The starting design is a 66-residue minibinder whose two main helices lie against an HTH iclR-type domain-containing protein from Sphingomonas. All structures and effects described here come from computation and have not been checked by measurement.

Target: MLPKELFAEPGWDLLLELFVADSNGHRLTARDVSDRANIPPTVLSRWLIHLTEIGFIVGDGDGNLDDLLTLSGKALDSIESVMSKANDLREAVS

Starting design: SPARERGRRRLKRLLSYAHIAIEALEELIERARRRGDDEAAAEYARLLKDYTNLAKKLYEKLEEMQ

Backbone model:
């Protein structure tokens, strides 16, 4: 299930930056994400810890801003699975 | 590139889901208001804002990937 906290800033901005970079064949460091999405490093670090715990992000180190971040395939599959809940909402109004 | 195209397809699917949710939530809000359930209407309105913001972010990223 997609955590509700992802809709709070900066959750989606973080995930989408990683997704677009990966699609273009690029990997971003935490520093790159902090700069691109205007996320304070302390806020970003807490999000990365959480996303790592749930298996959405794979990082190379413990909060090092120069570690490369990888968005997991589990994250993409989980996001699509939860978004399919939109069909449940549509059924509720049919 | 193939990876870029696969990425675009996945974002398009997510955007489609967001639009479905938005449409349903608009109806759920209307029904909640008609029955006088202001708490449900407020909750649906919060979700509607969330999915609307997500749809905007997805659209912007799709434009970046062209």
């Amino acid at each position: 299930m997609l955590p509700k906290e992802l809709f709070a800033e900066p959750g989606w901005d973080l995930l989408l930056e990683l997704f677009v970079a990966d699609s273009n064949g690029h990997r971003l460091t935490a520093r790159d994400v902090s700069d691109r999405a205007n996320i304070p490093p302390t806020v970003l670090s807490r999000w990365l810890i959480h996303l790592t715990e749930i298996g959405f992000i794979v990082g190379d180190g413990d909060g090092n801003l120069d570690d490369l971040l990888t968005l997991s395939g589990k994250a993409l599959d989980s996001i699509e699975s939860v978004m399919s809940k939109a069909n449940d909402l549509r059924e509720a109004v049919s | 590139s193939p990876a870029r195209e696969r990425g675009r397809r996945r974002l398009k699917r997510l955007l489609s889901y967001a639009h479905i949710a938005i449409e349903a939530l608009e109806e759920l809000i209307e029904r909640a208001r008609r029955r006088g359930d202001d708490e449900a209407a407020a909750e649906y309105a919060r979700l509607l804002k969330d999915y609307t913001n997500l749809a905007k972010k997805l659209y912007e990223k799709l434009e970046e990937m062209q």

Binder helix 1 follows the target's C-terminal helix, with L14, Y17, I20, A24 and L28 meeting a stretch from target E80 to V93. Binder helix 2 covers target F7, W12, L16 and V20, flanked by salt bridges. Each mutant is compared with the reference, the best design so far, and every swap names a binder position.

Mutant A3R+A24S+R31Q alters both ends of helix 1. A3 only grazes target S23, A24 rests on target L89, and R31 lies against target V93 and hydrogen-bonds to its backbone. Together the swaps are predicted to strengthen the interaction, and all three enter the reference. R3 reaches target D22 and S23, S24 stays on L89, and Q31 keeps the hydrogen bond. Binder Y17 and A21 also gain target A86, and L28 gains target A92. Longer reach and closer seating may both help, but no swap is isolated.

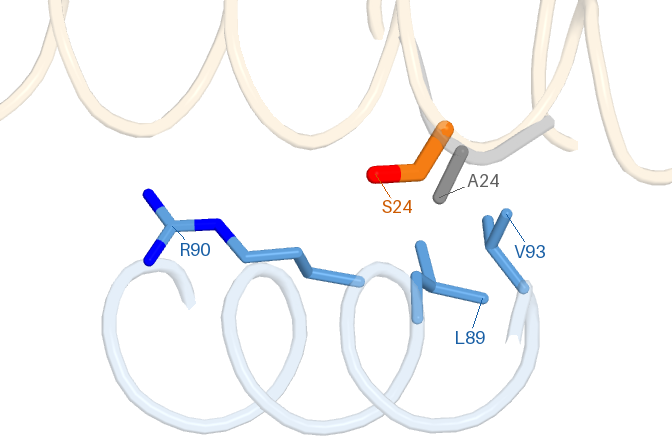
Swap A24S beside target L89, R90 and V93, with the old side chain gray, the new one orange and target residues blue. These views use one predicted model apiece and draw its polar contacts as dashes; a bond that most other predictions lack is treated as absent in the text.

Mutant I20P+Y51R replaces I20, which lies on target A86 and R90, and Y51, which touches target F7 and V82. Its predicted affinity trails far behind that of the reference. No reliable bound arrangement emerges, so new contacts cannot be read. Proline may disrupt helix 1, and arginine brings a charge to a nonpolar patch; either could be responsible.

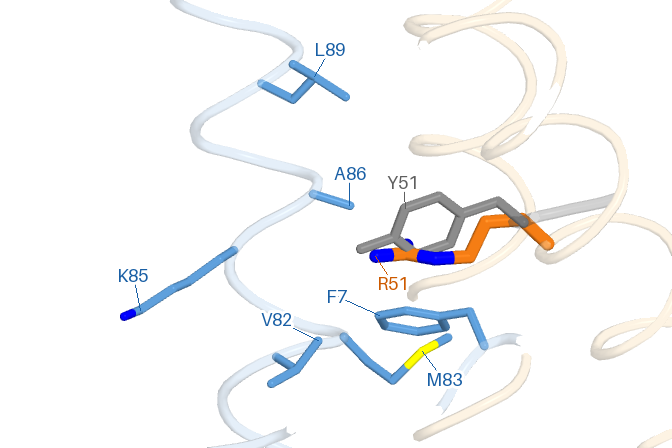
Swap Y51R with target F7, V82, M83, K85, A86 and L89.

In S24Q+E27Y, the outgoing residues touch target L89 and V93, respectively. The predicted binding is weaker than the reference's. Q24 moves to target R90, Y27 finds no lasting partner, and binder Y17 and A21 lose target A86. Binder E43 gains a salt bridge to target K4, apparently too little to compensate. The larger side chains may keep this end of helix 1 from sitting close.

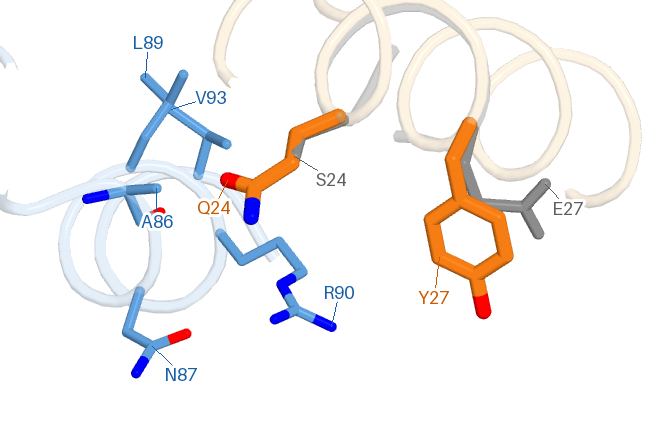
Swaps S24Q+E27Y near target A86, N87, L89, R90 and V93.

Mutant R3L+Y51M removes the arginine against target D22 and S23 and the ring against target F7 and V82. Should these swaps be made, recognition of the target is expected to deteriorate. L3 touches only S23, M51 shifts to target M83, and binder L58 loses target L16. Leucine cannot complement an aspartate's charge, and methionine offers F7 no aromatic face, so both are plausible costs.

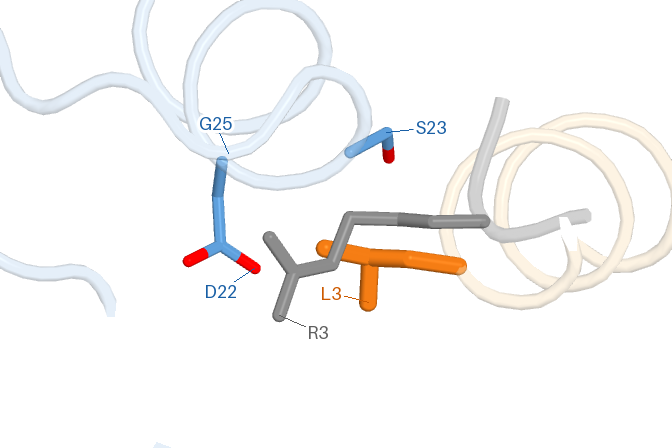
Swap R3L beside target D22, S23 and G25.

Mutant E27Q+N53R changes E27, which rests on target V93, and N53, which has no consistent partner. The pair is predicted to strengthen the interaction and is carried forward. Q27 stays on V93. R53 forms a salt bridge with target D13, lies along E9 and hydrogen-bonds to the backbone of target A8 and E9, while binder K57 settles on target W12 and L16. A long cation suits this acidic edge and is the likelier contributor, although Q27 may share the credit.

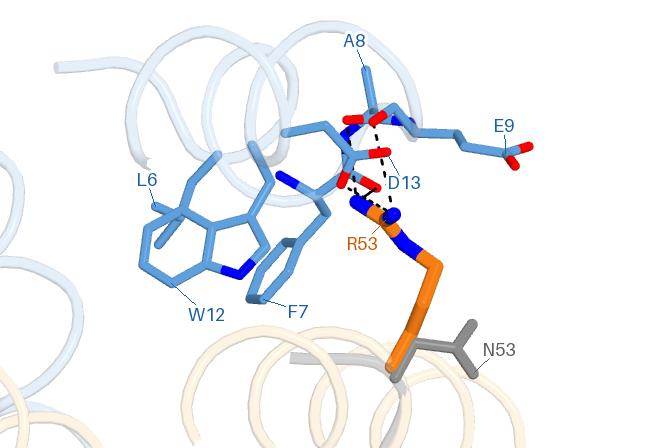
Swap N53R with target L6, F7, A8, E9, W12 and D13.

In R4Y+M65I, the outgoing R4 shares a backbone hydrogen bond with target S23, and M65 touches target V20. The computed affinity falls below that of the reference. Y4 now occupies V20 and I65 loses contact. The start of helix 1 rearranges, with binder R6 and R10 bonding to target S23 while R3 releases both D22 and S23. The replacement contacts seem not to repay that loss.

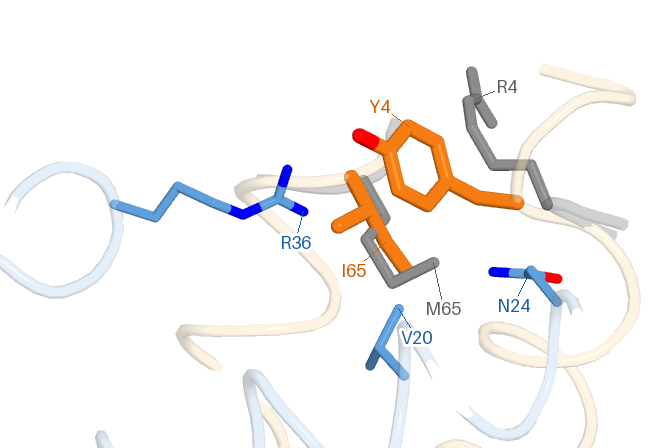
Swaps R4Y+M65I near target V20, N24 and R36, with the old binder laid onto the new pose.

Mutant R13H+L14R alters R13, which forms a salt bridge with target E80, and L14, which sits against target I79, E80 and M83. Binding is predicted to be much weaker, and the binder shifts on the target. H13 has no stable contact. R14 turns toward target F19 and S23 and pairs with D22 and E80, while binder R3 loses its hold. The new salt bridges probably cannot replace a leucine fitted into a largely nonpolar site.

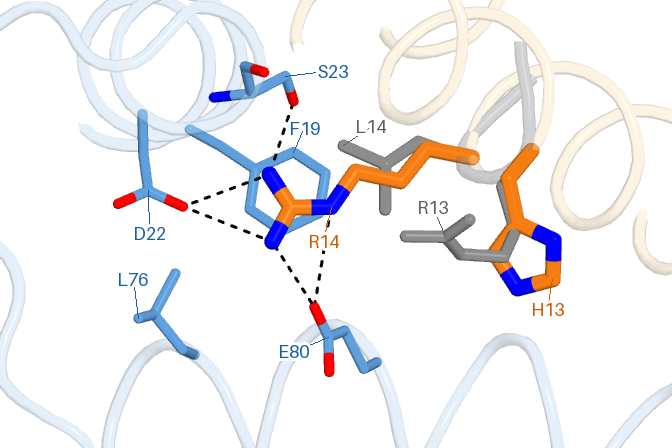
Swaps R13H+L14R near target F19, D22, S23, L76 and E80, with the old binder laid onto the new pose.

Mutant R13W+D50R replaces the same partner of target E80, together with D50, which touches target F7. With these swaps, recognition is expected to deteriorate sharply. W13 makes no lasting contact, R50 remains on F7, and binder R10 takes over target D22 from R3. Both replacements of R13 forfeit the E80 salt bridge in much poorer mutants, suggesting that it matters, though neither is tested alone.

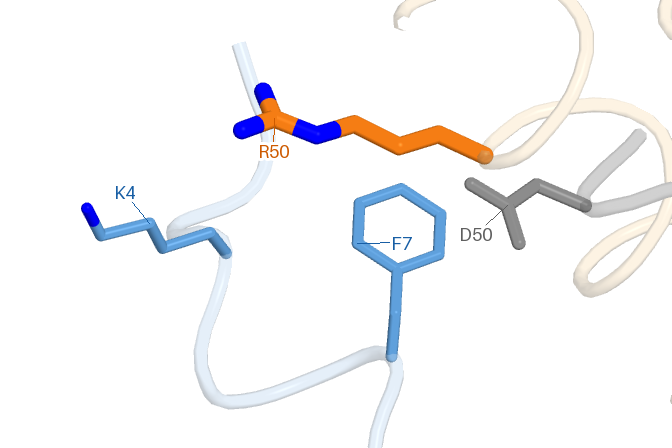
Swap D50R beside target K4 and F7.

In R3N+I20V, the outgoing R3 touches target S23 and holds D22 by a salt bridge and a backbone hydrogen bond, while I20 lies on target A86 and R90. The swaps are predicted to weaken the interaction. N3 hydrogen-bonds to the backbone of D22 and S23 but cannot pair charges. V20 keeps both partners, although binder Y17 loses A86. As with leucine at position 3, the missing charge is a likely cost, and the shorter valine may add to it.

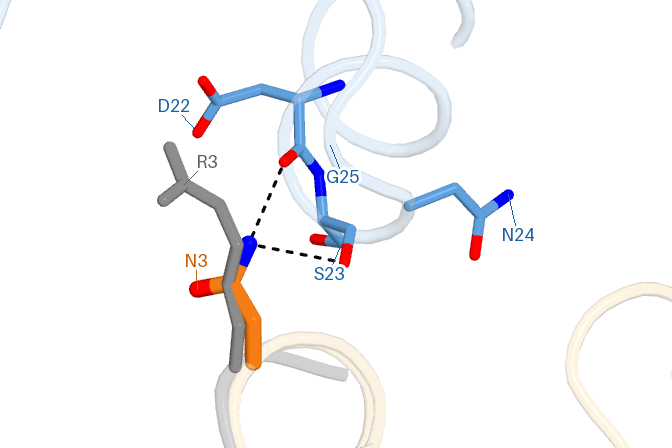
Swap R3N with target D22, S23, N24 and G25.

Mutant R53I+K57Q removes the arginine engaging target A8, E9 and D13 and the lysine lying across target W12 and L16. Its modelled affinity trails that of the reference. I53 has no steady partner, Q57 hydrogen-bonds to target W12 and D13, and binder D50 and Y51 both lose target F7. Removing two positive charges beside an acidic patch probably loosens helix 2.

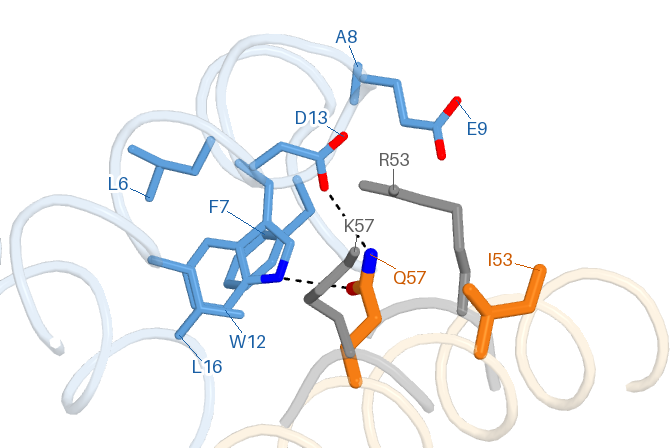
Swaps R53I+K57Q with target F7, A8, E9, W12, D13 and L16.

Mutant G7L+I20Y+L58I changes G7, which lightly brushes target F19 and S23; I20, on target A86 and R90; and L58, on target W12 and L16. The prediction is for greatly weakened binding. L7 reaches target F19, V20 and S23, but binder R3 lets go of D22 and S23. Y20 hydrogen-bonds to R90 while leaving A86, and I58 loses both partners. Added bulk at position 7 may displace the helix, and isoleucine's branching may spoil the fit at 58.

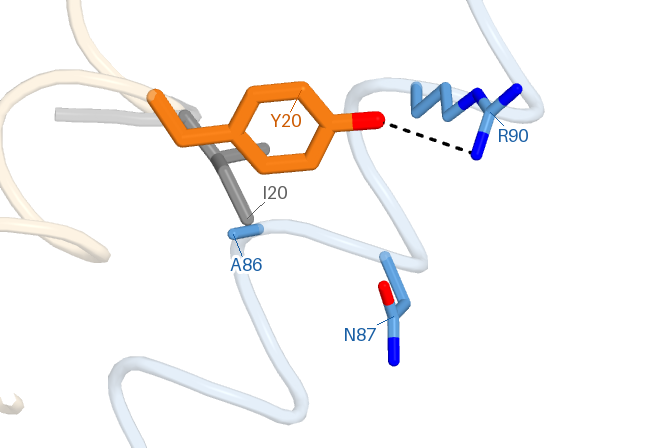
Swap I20Y beside target A86, N87 and R90.

In R10M+L28M, the outgoing R10 rests on target F19 and forms a salt bridge with E80, and L28 touches target A92 and V93. Recognition is expected to continue essentially unaltered, and the reference is retained. M10 lies on target F19 and L76, M28 lies on target L89 and V93, and binder Y17 loses A86. Nonpolar contact at position 10 may offset the lost salt bridge.

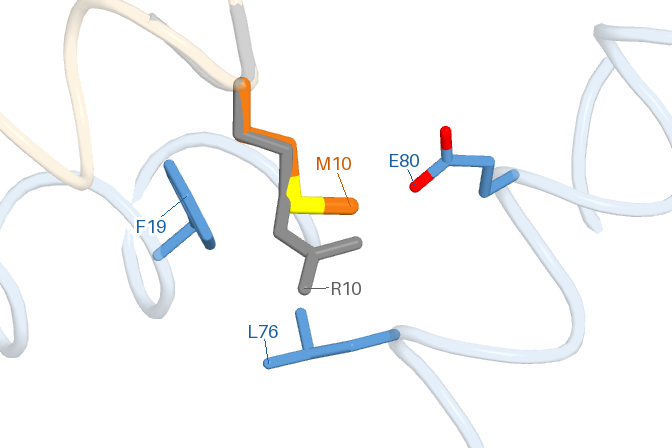
Swap R10M with target F19, L76 and E80.

Mutant A21F+K57Y puts rings in place of A21, which touches target A86, and K57, which covers target W12 and L16. The pair is predicted to weaken the interaction. F21 reaches target P3, M83, K85, A86 and L89, while Y57 slides to target L16 and V20, and binder R3 again loses D22 and S23. Despite its broad contact, the phenylalanine may prop the binder away from its earlier seat, and tyrosine gives up a charge near the acidic patch.

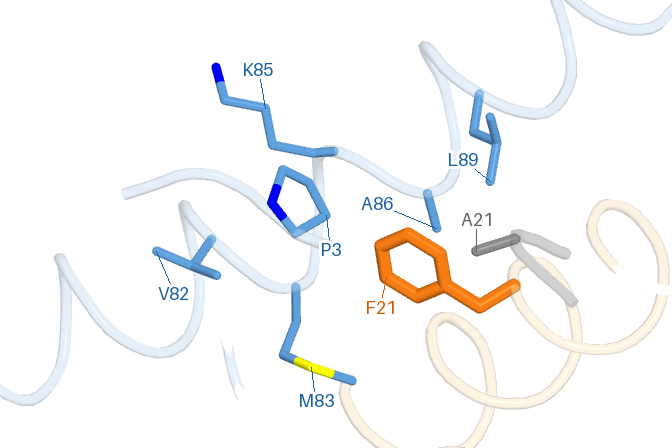
Swap A21F among target P3, V82, M83, K85, A86 and L89.

Mutant D50Q+K61R changes D50, on target F7, and K61, which crosses target L16 and V20 to form a salt bridge with E17. The predicted affinity falls far short of the reference's. Q50 makes no lasting contact. R61 keeps E17 and V20 but loses L16, and binder R10 replaces R3 at target D22 and S23. These modest local changes do not fully explain so large a drop.

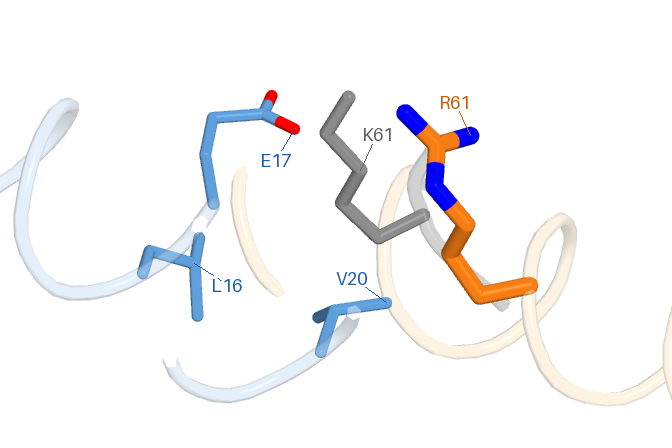
Swap K61R with target L16, E17 and V20.

Mutant R4A+L25V+K61R repeats that lysine swap and also shortens R4, whose backbone bonds to target S23, and L25, which touches target L89. Binding is predicted to be much weaker. A4 loses contact, V25 stays on L89, and binder R3 is again dislodged. R61 once more lacks target L16 and here approaches the like-charged target R36. Two much poorer mutants sharing K61R suggest that lysine fits better, without isolating the effect.

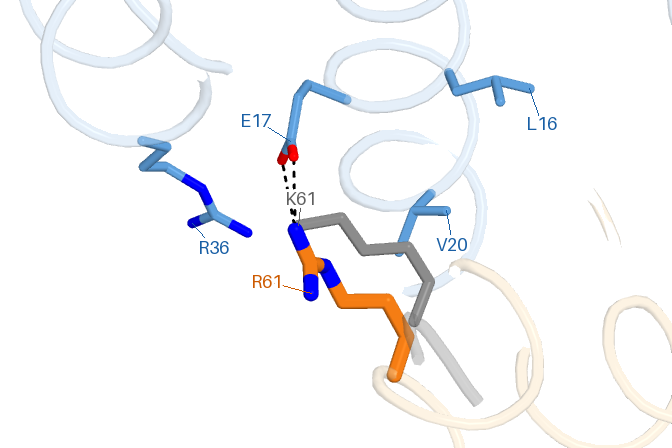
Swap K61R with target L16, E17, V20 and R36.

In R10F+L54P, the outgoing R10 contacts target F19 and E80, and L54 touches target L6, F7, W12 and M83, with a backbone hydrogen bond to W12. Recognition is expected to improve, and both swaps are kept. F10 spreads over target F19, L76 and E80. P54 retains F7, W12 and the hydrogen bond, while binder Y51 gains target P3 and R53 adds a salt bridge to target E9. The ring probably suits the nonpolar patch that methionine also reached. Proline usually strains a helix, and its own contribution is unresolved.

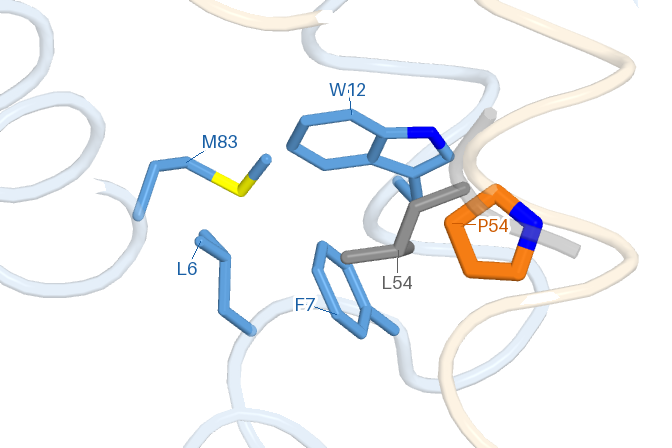
Swap L54P beside target L6, F7, W12 and M83.

This mutant is the best design overall. It carries A3R+R10F+A24S+E27Q+R31Q+N53R+L54P, has a confidently modelled interface, and is predicted to bind far better than the starting design.

Final design: SPRRERGRRFLKRLLSYAHIAIESLEQLIEQARRRGDDEAAAEYARLLKDYTRPAKKLYEKLEEMQ

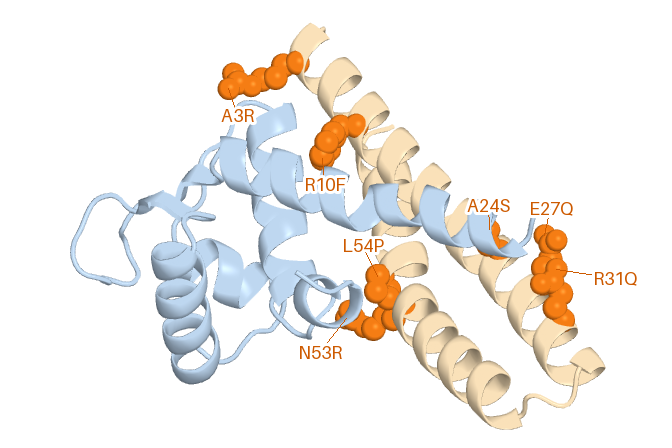
The final complex, with the target pale blue, the binder pale orange and side chains that differ from the start as orange spheres.

The predictions favor a closely fitted nonpolar center on this target. On the binder, that means an aromatic ring at 10 against target F19 and L76, leucine at 14 against I79 and M83, isoleucine at 20 against A86 and R90, tyrosine at 51 against F7, and leucine at 58 against W12 and L16. Small residues at binder 21 and 24 appear to let helix 1 sit close to target A86 and L89.

Around that center, the predictions favor positive charges facing acidic target residues: binder R3 at D22, R13 at E80, R53 at E9 and D13, and K61 at E17, with K57 lying over W12 near D13. They disfavor a charge at binder 14 or 51, bulk at 7, 21 or 24, proline at 20, arginine at 61, and changes that pull R3 away from target D22 and S23. Because every mutant combines swaps, each single-position preference remains an inference.